The target was a putative HicB family RNase H-like nuclease from Bacillota, or possibly one domain of it. Its site combined a helical face, a stretch of strand and neighbouring loops.

Target sequence: MRALMEKNLEYYLGLEYTMVIRHVMEDTGNYYYGKYVELEGCQSTADTIEELIKNLEEVKQDHIEIKLEFGDPIPEPRELPSGNIMLRMPKTLHRDLIDNAEREGVSLNQYILYKLSGKAK

Starting design, a 91-residue minibinder: MSTEQLRRLARGALAYAQAFGRNAIKATRDRDKRPEYAAIAERVIERMERLIEEGTDEGYREAEEIALRLQEAIDDPDKVIDVFIELAAEQ

This is the structural model for those sequences.
Amino acid sequence: MRALMEKNLEYYLGLEYTMVIRHVMEDTGNYYYGKYVELEGCQSTADTIEELIKNLEEVKQDHIEIKLEFGDPIPEPRELPSGNIMLRMPKTLHRDLIDNAEREGVSLNQYILYKLSGKAK
Amino acid sequence: MSTEQLRRLARGALAYAQAFGRNAIKATRDRDKRPEYAAIAERVIERMERLIEEGTDEGYREAEEIALRLQEAIDDPDKVIDVFIELAAEQ
């Protein structure tokens, strides 16, 4: 049905690689550091975020072009998981979750999400 | 390994060394020294280009060894620059 996707430069540049940026404060001066987490060696510094992003995009393109030319593997960023998991739990815990969800007037799924997102102690 | 295989690996080594140099020079905190570092890296790149043009198995292997040394430092821009400086001084 769908045409085969050719994994070329355009394909990789369209992927959502993870960019991490930090503002670094040092005695010699402040600057921004950034990298693409999934792409080894794709890092830079700059005095502004705008310059840093431009540098990182150039470094990414350079690395991908070389890897494509020489047939080296290119990491792809992790896609978000489906959000669906299968949990096995003690029967007593399962009953407690059901009972608590009923008490709160929410679905079992909503109650579990509430407990998981309430920050670990 | 055939001479043609060695040449292909050496050409890859050259391409990676060029990228390593460009990226490290952009990333270095020694911004005032960027022109000096660029000249040093260019000397190393020109040496690799000559090794590949000469077409010997030994030259191809030497070009590949240069890139391997740079790759070992790839996570630290200033170490990549230090390797270029060392390589240039070995001439």

The binder's first helix lay along target residues E58, V59, D62, I66 and F70. The following loop reached target Y31 and D47, while binder residues 74 to 77 met target E40, G41 and Q43. All structures and binding effects here were computed, and only experiments could confirm them. Each trial made one swap in the binder and was compared with the incumbent, the best design up to that point.

In trial 1, introducing K26G impaired predicted binding. The lysine, in the first helix, had formed a salt bridge with target E58, and the variant could not be placed on the target with confidence. Glycine offers no charge and tends to loosen helices, and either may have mattered.

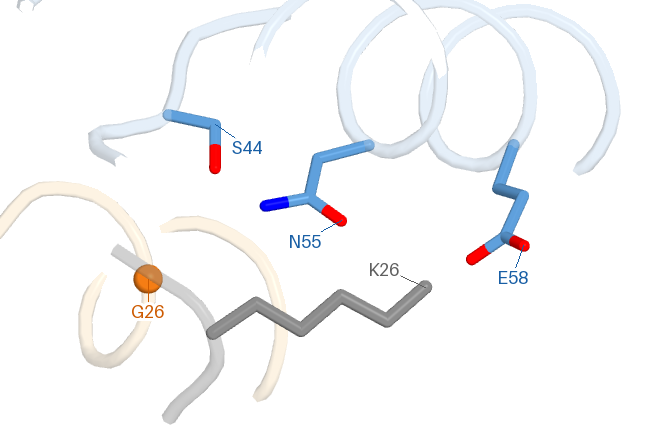
Swap K26G near target S44, N55 and E58, with the old side chain gray, the new one orange and target residues blue. In every panel, a dashed line is a polar contact in that particular model; a bond that most other predictions lack is treated as absent in the text.

With E86R in place in trial 2, the binder was predicted to roughly match the incumbent. Neither side chain at this fourth-helix position made steady contact with the target. Binder R8 gained a hydrogen bond to the backbone of target F70, without evident benefit, and the swap was not kept.

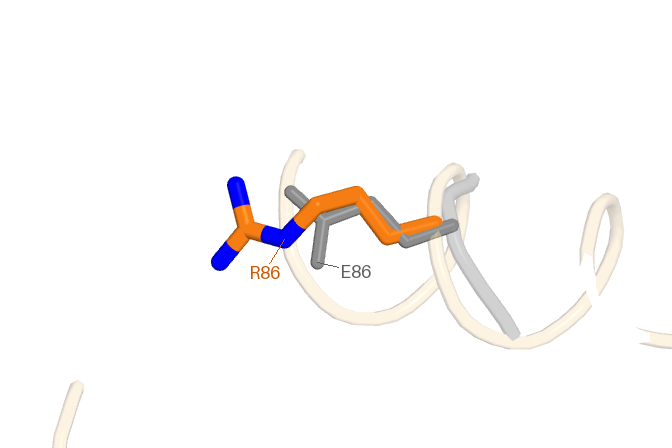
Swap E86R, with no target residue close enough to draw.

R22I, in trial 3, left a weaker binder by prediction. The first-helix arginine had paired with target D62, and the variant had no reliable pose. A short, nonpolar branch was probably a poor partner for that carboxylate.

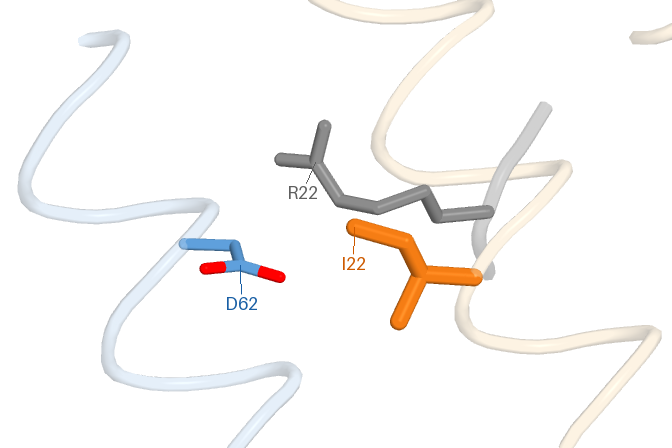
Swap R22I beside target D62.

When T28Q was introduced in trial 4, computed binding declined. This loop threonine had only grazed target T45, yet the variant's placement became uncertain. So light a contact did not explain the loss.

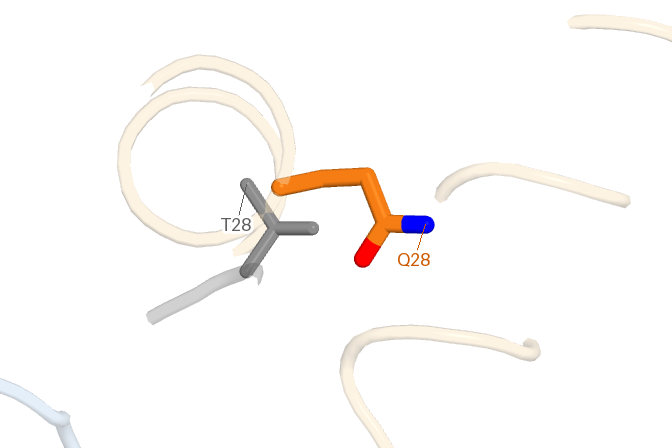
Swap T28Q, with the variant laid onto the earlier design's pose and no target residue near enough to draw.

With R31N in trial 5, the binder was expected to underperform the incumbent. The loop arginine had formed a salt bridge with target D47, which a shorter, neutral asparagine cannot reproduce. No dependable pose emerged to test that explanation.

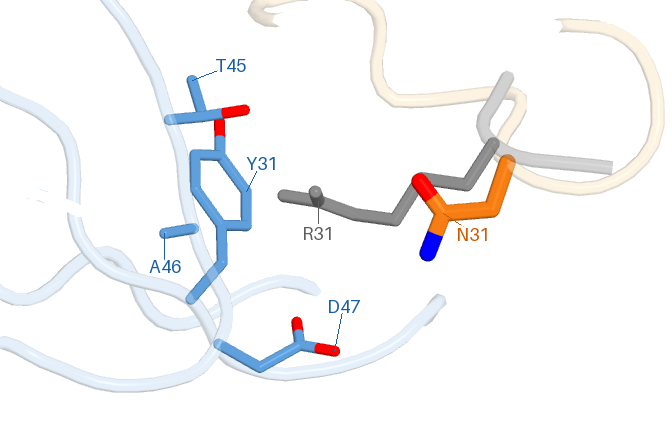
Swap R31N, with the variant laid onto the earlier design's pose, near target Y31, T45, A46 and D47.

A19V, in trial 6, made the binder far stronger in the model. Alanine in the first helix had hardly reached target I66, whereas valine packed against it. The added methyl groups presumably filled a gap and buried more nonpolar surface. This variant became the incumbent.

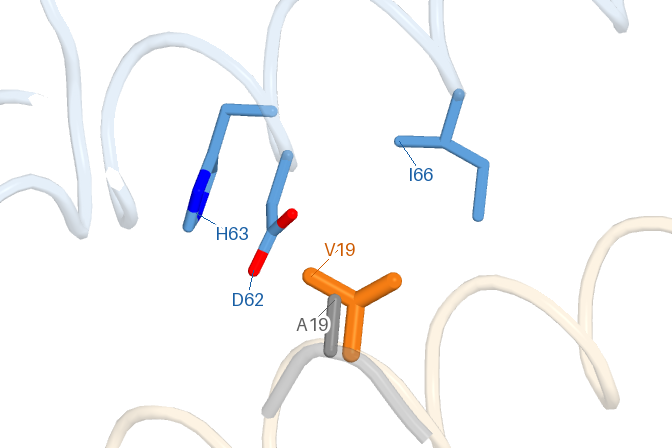
Swap A19V among target D62, H63 and I66.

Introducing D75N in trial 7 improved predicted binding. The loop aspartate had sat close to the like charge of target E40. Asparagine, similar in size but neutral, donated a hydrogen bond to the backbone of target G41, and binder R29 gained contact with target T45. Relief of repulsion and the new bond probably both helped. D75N was carried forward with A19V.

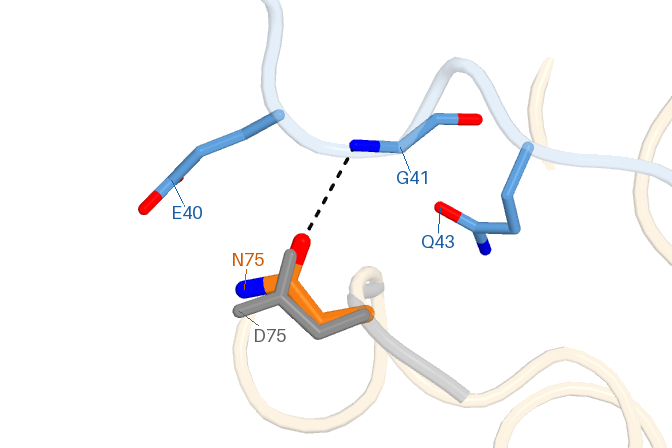
Swap D75N beside target E40, G41 and Q43.

With R29S in trial 8, the binder was predicted to fall far behind the incumbent. The loop arginine had rested against target Y31 and T45 and formed a salt bridge with target D47. Serine only brushed target E26 and Y31, apparently lacking the reach and charge to replace those interactions.

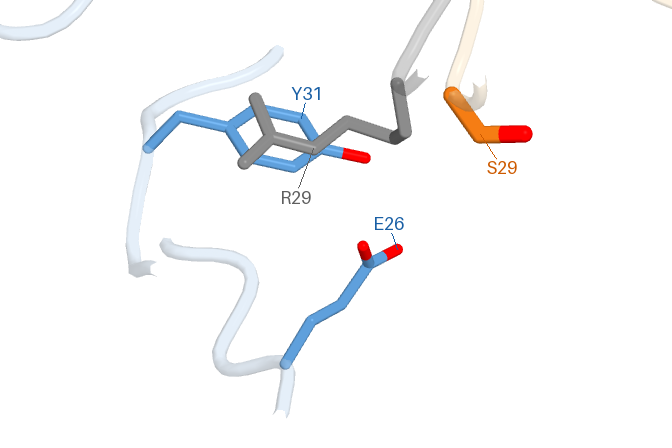
Swap R29S, with the old binder laid onto the new pose, near target E26 and Y31.

N23S, in trial 9, left the binder weaker by computation. In the incumbent, this first-helix asparagine lay against target V59 and hydrogen-bonded to target H63, and serine did likewise. Elsewhere, binder V19 gained contact with target H63, and binder R29 exchanged its salt bridge with target D47 for one with target E26. The smaller side chain may have shifted the fit, but the local contacts did not account for the decline.

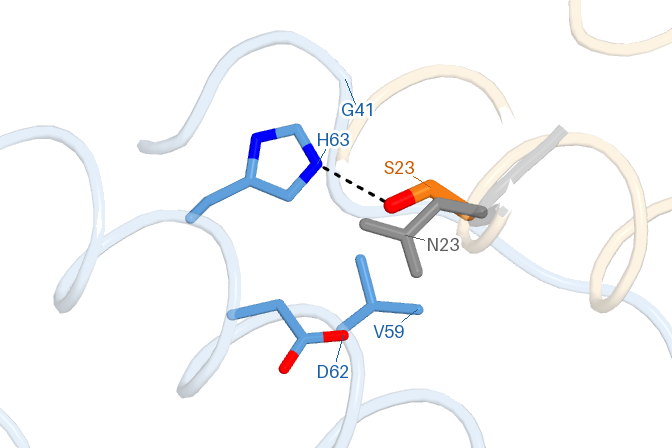
Swap N23S among target G41, V59, D62 and H63.

When K26G was introduced in trial 10, now alongside A19V and D75N, predicted binding again suffered. Contact with target N55 and the salt bridge with target E58 gave way to backbone hydrogen bonding with target T45. Binder A27 lost its own bond to that threonine, and binder R29 left target Y31 and T45. New contacts by binder V19, A27 and R31 evidently did not compensate.

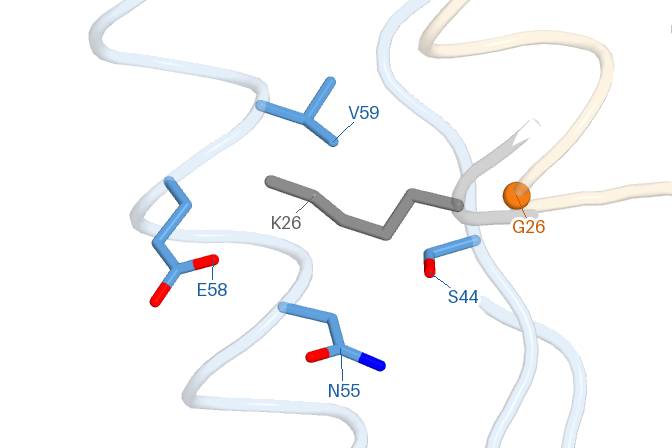
Swap K26G near target S44, N55, E58 and V59.

With N23I in trial 11, the binder was modelled as much weaker than the incumbent. Isoleucine still touched target V59 but could not hydrogen-bond to target H63. Binder A15, Y16 and R29 also lost contact with target I66, D72 and T45, respectively, suggesting that the branched side chain disturbed the wider interface.

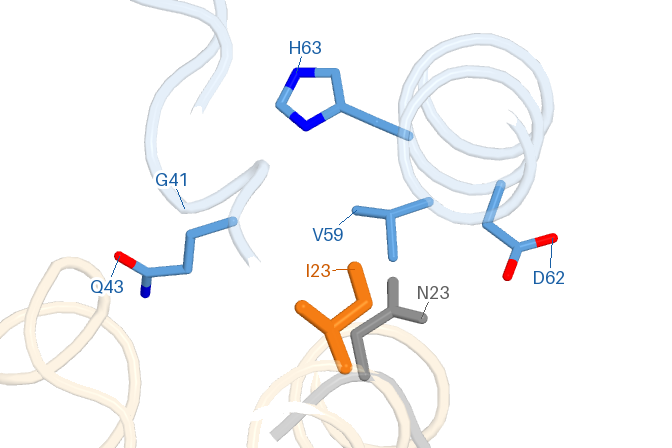
Swap N23I among target G41, Q43, V59, D62 and H63.

R29K, in trial 12, gave a weaker predicted binder. Lysine kept the positive charge but merely skimmed target Y31, losing the contact with target T45 and the salt bridge with target D47. Charge alone seemed insufficient without arginine's longer reach and flat guanidinium group.

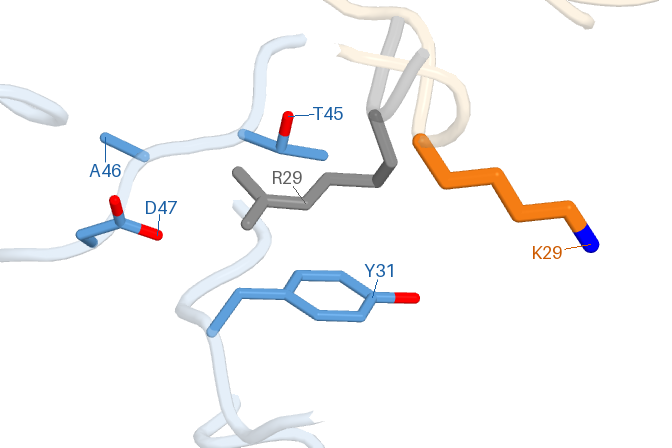
Swap R29K near target Y31, T45, A46 and D47.

Introducing A15F in trial 13 sharply impaired computed binding. Both side chains at this first-helix position met target I66 and F70, so the ring found no new partner. Binder Y16 lost its packing against target K67 and D72, although binder R31 gained contact with target A46. The ring probably crowded a space that alanine already filled.

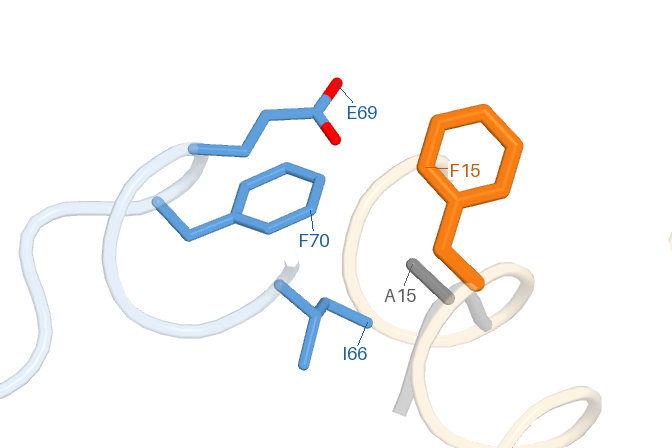
Swap A15F beside target I66, E69 and F70.

With Y16F in trial 14, the binder was expected to trail the incumbent by a wide margin. The first-helix ring still lay against target I66, K67 and D72, but without its hydroxyl the hydrogen bond to target D72 vanished. Contacts around target N55 and T45 also rearranged. The hydroxyl likely helped to anchor the helix.

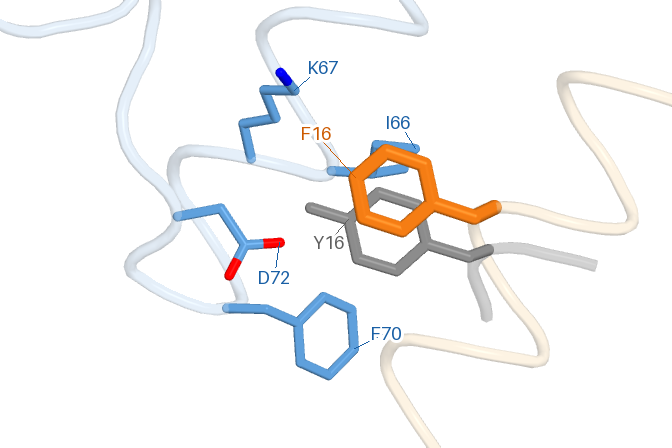
Swap Y16F among target I66, K67, F70 and D72.

N23D, in trial 15, left a far weaker binder by prediction. The asparagine had engaged target V59 and H63, whereas the variant's pose was uncertain. Aspartate has nearly the same shape but cannot donate a side-chain hydrogen bond, and its charge may have been unwelcome near target D62.

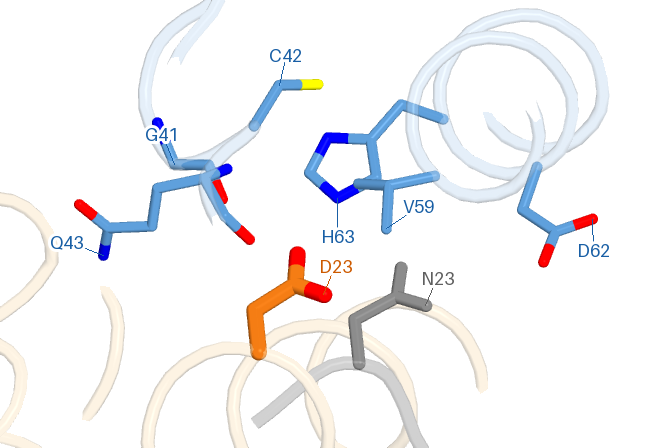
Swap N23D among target G41, C42, Q43, V59, D62 and H63.

When I74S was introduced in trial 16, modelled binding dropped steeply. The third-helix isoleucine had nestled against target E40 and G41. Serine kept the backbone hydrogen bond to target Q43 but lost that packing, while binder V19 gained contact with target H63. Nonpolar bulk appeared important for covering this target loop.

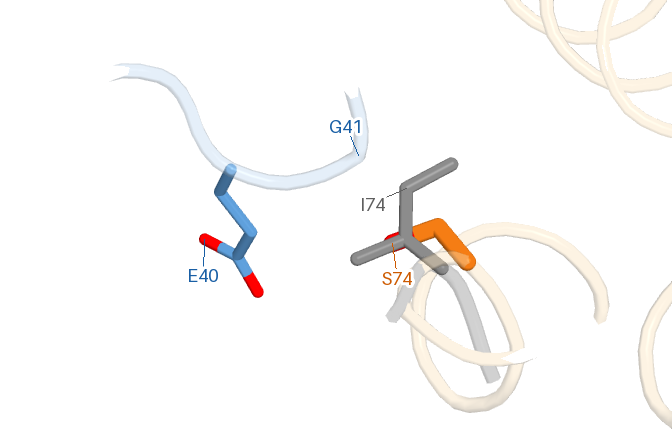
Swap I74S beside target E40 and G41.

With K26P in trial 17, the binder was predicted to underperform the incumbent badly. The lysine's interactions with target N55 and E58 were replaced by a backbone hydrogen bond to target T45, and binder R29 lost hold of target T45 and D47. Like glycine, proline removed the charge, and its rigid ring may also have distorted the helix.

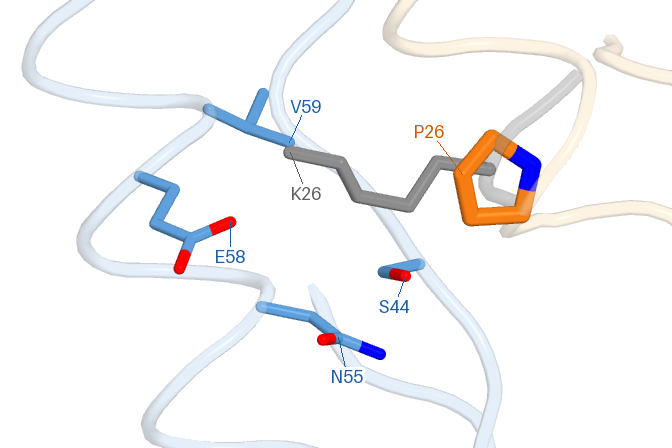
Swap K26P near target S44, N55, E58 and V59.

R29G, in trial 18, left the binder weaker in the model. Glycine scarcely reached target Y31 and made neither of arginine's contacts with target T45 and D47. Backbone bonding to target T45 also moved from binder A27 to binder K26. Every replacement at position 29 had shed the same interactions, though the contacts did not show why serine fared worst.

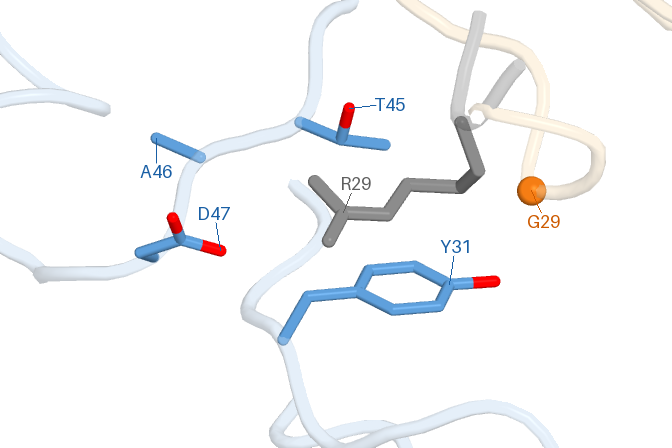
Swap R29G near target Y31, T45, A46 and D47.

Introducing G12R in trial 19 improved predicted binding. Glycine in the first helix had made only glancing contact with target F70, whereas arginine lay against that ring and formed a salt bridge with target D72. Binder R31 gained a hydrogen bond to target T45, and binder Y16 lost contact with target K67. A long, cationic side chain plausibly suited the adjacent aromatic and acidic groups, and the swap was kept.

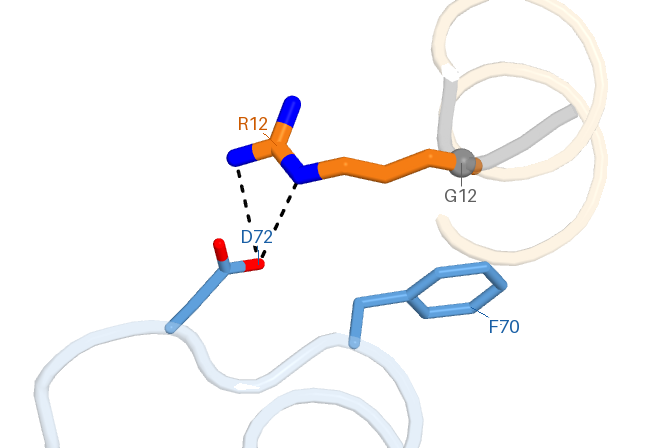
Swap G12R beside target F70 and D72.

The best design overall was therefore G12R/A19V/D75N. It had a confidently modelled interface and was predicted to bind far better than the starting design.

Final sequence: MSTEQLRRLARRALAYAQVFGRNAIKATRDRDKRPEYAAIAERVIERMERLIEEGTDEGYREAEEIALRLQEAINDPDKVIDVFIELAAEQ

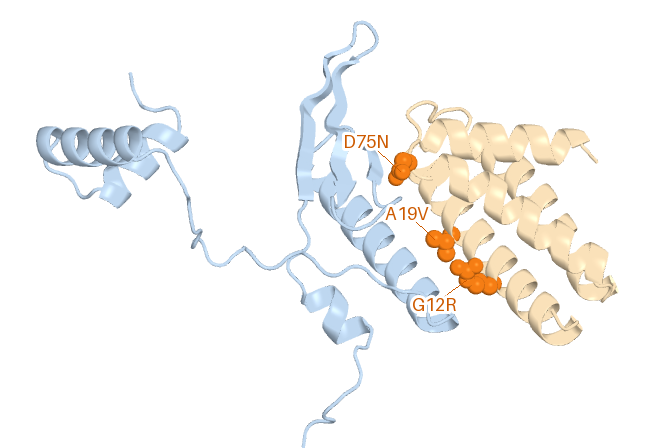
The final complex, with the target pale blue, the binder pale orange and side chains that differ from the start as orange spheres.

For this target, the predictions favored a first helix with closely sized nonpolar residues over target I66 and F70: valine at binder position 19, but only alanine at 15. Around them, they favored binder R12, R22 and K26 opposite target D72, D62 and E58, a tyrosine at 16 with its hydroxyl bonded to target D72, and a neutral asparagine at 23 against target V59. In the following loop, threonine was preferred at 28 and arginine at 29 and 31, although the arginines' partners varied between models and neither formed a salt bridge in the final one. Against target E40 and G41, the preference was for a bulky nonpolar residue at 74 and a neutral hydrogen-bond donor at 75. The predictions disfavored acidic side chains at 23 and 75, a large ring at 15, glycine or proline at 26, and shortening the arginines that reached the target.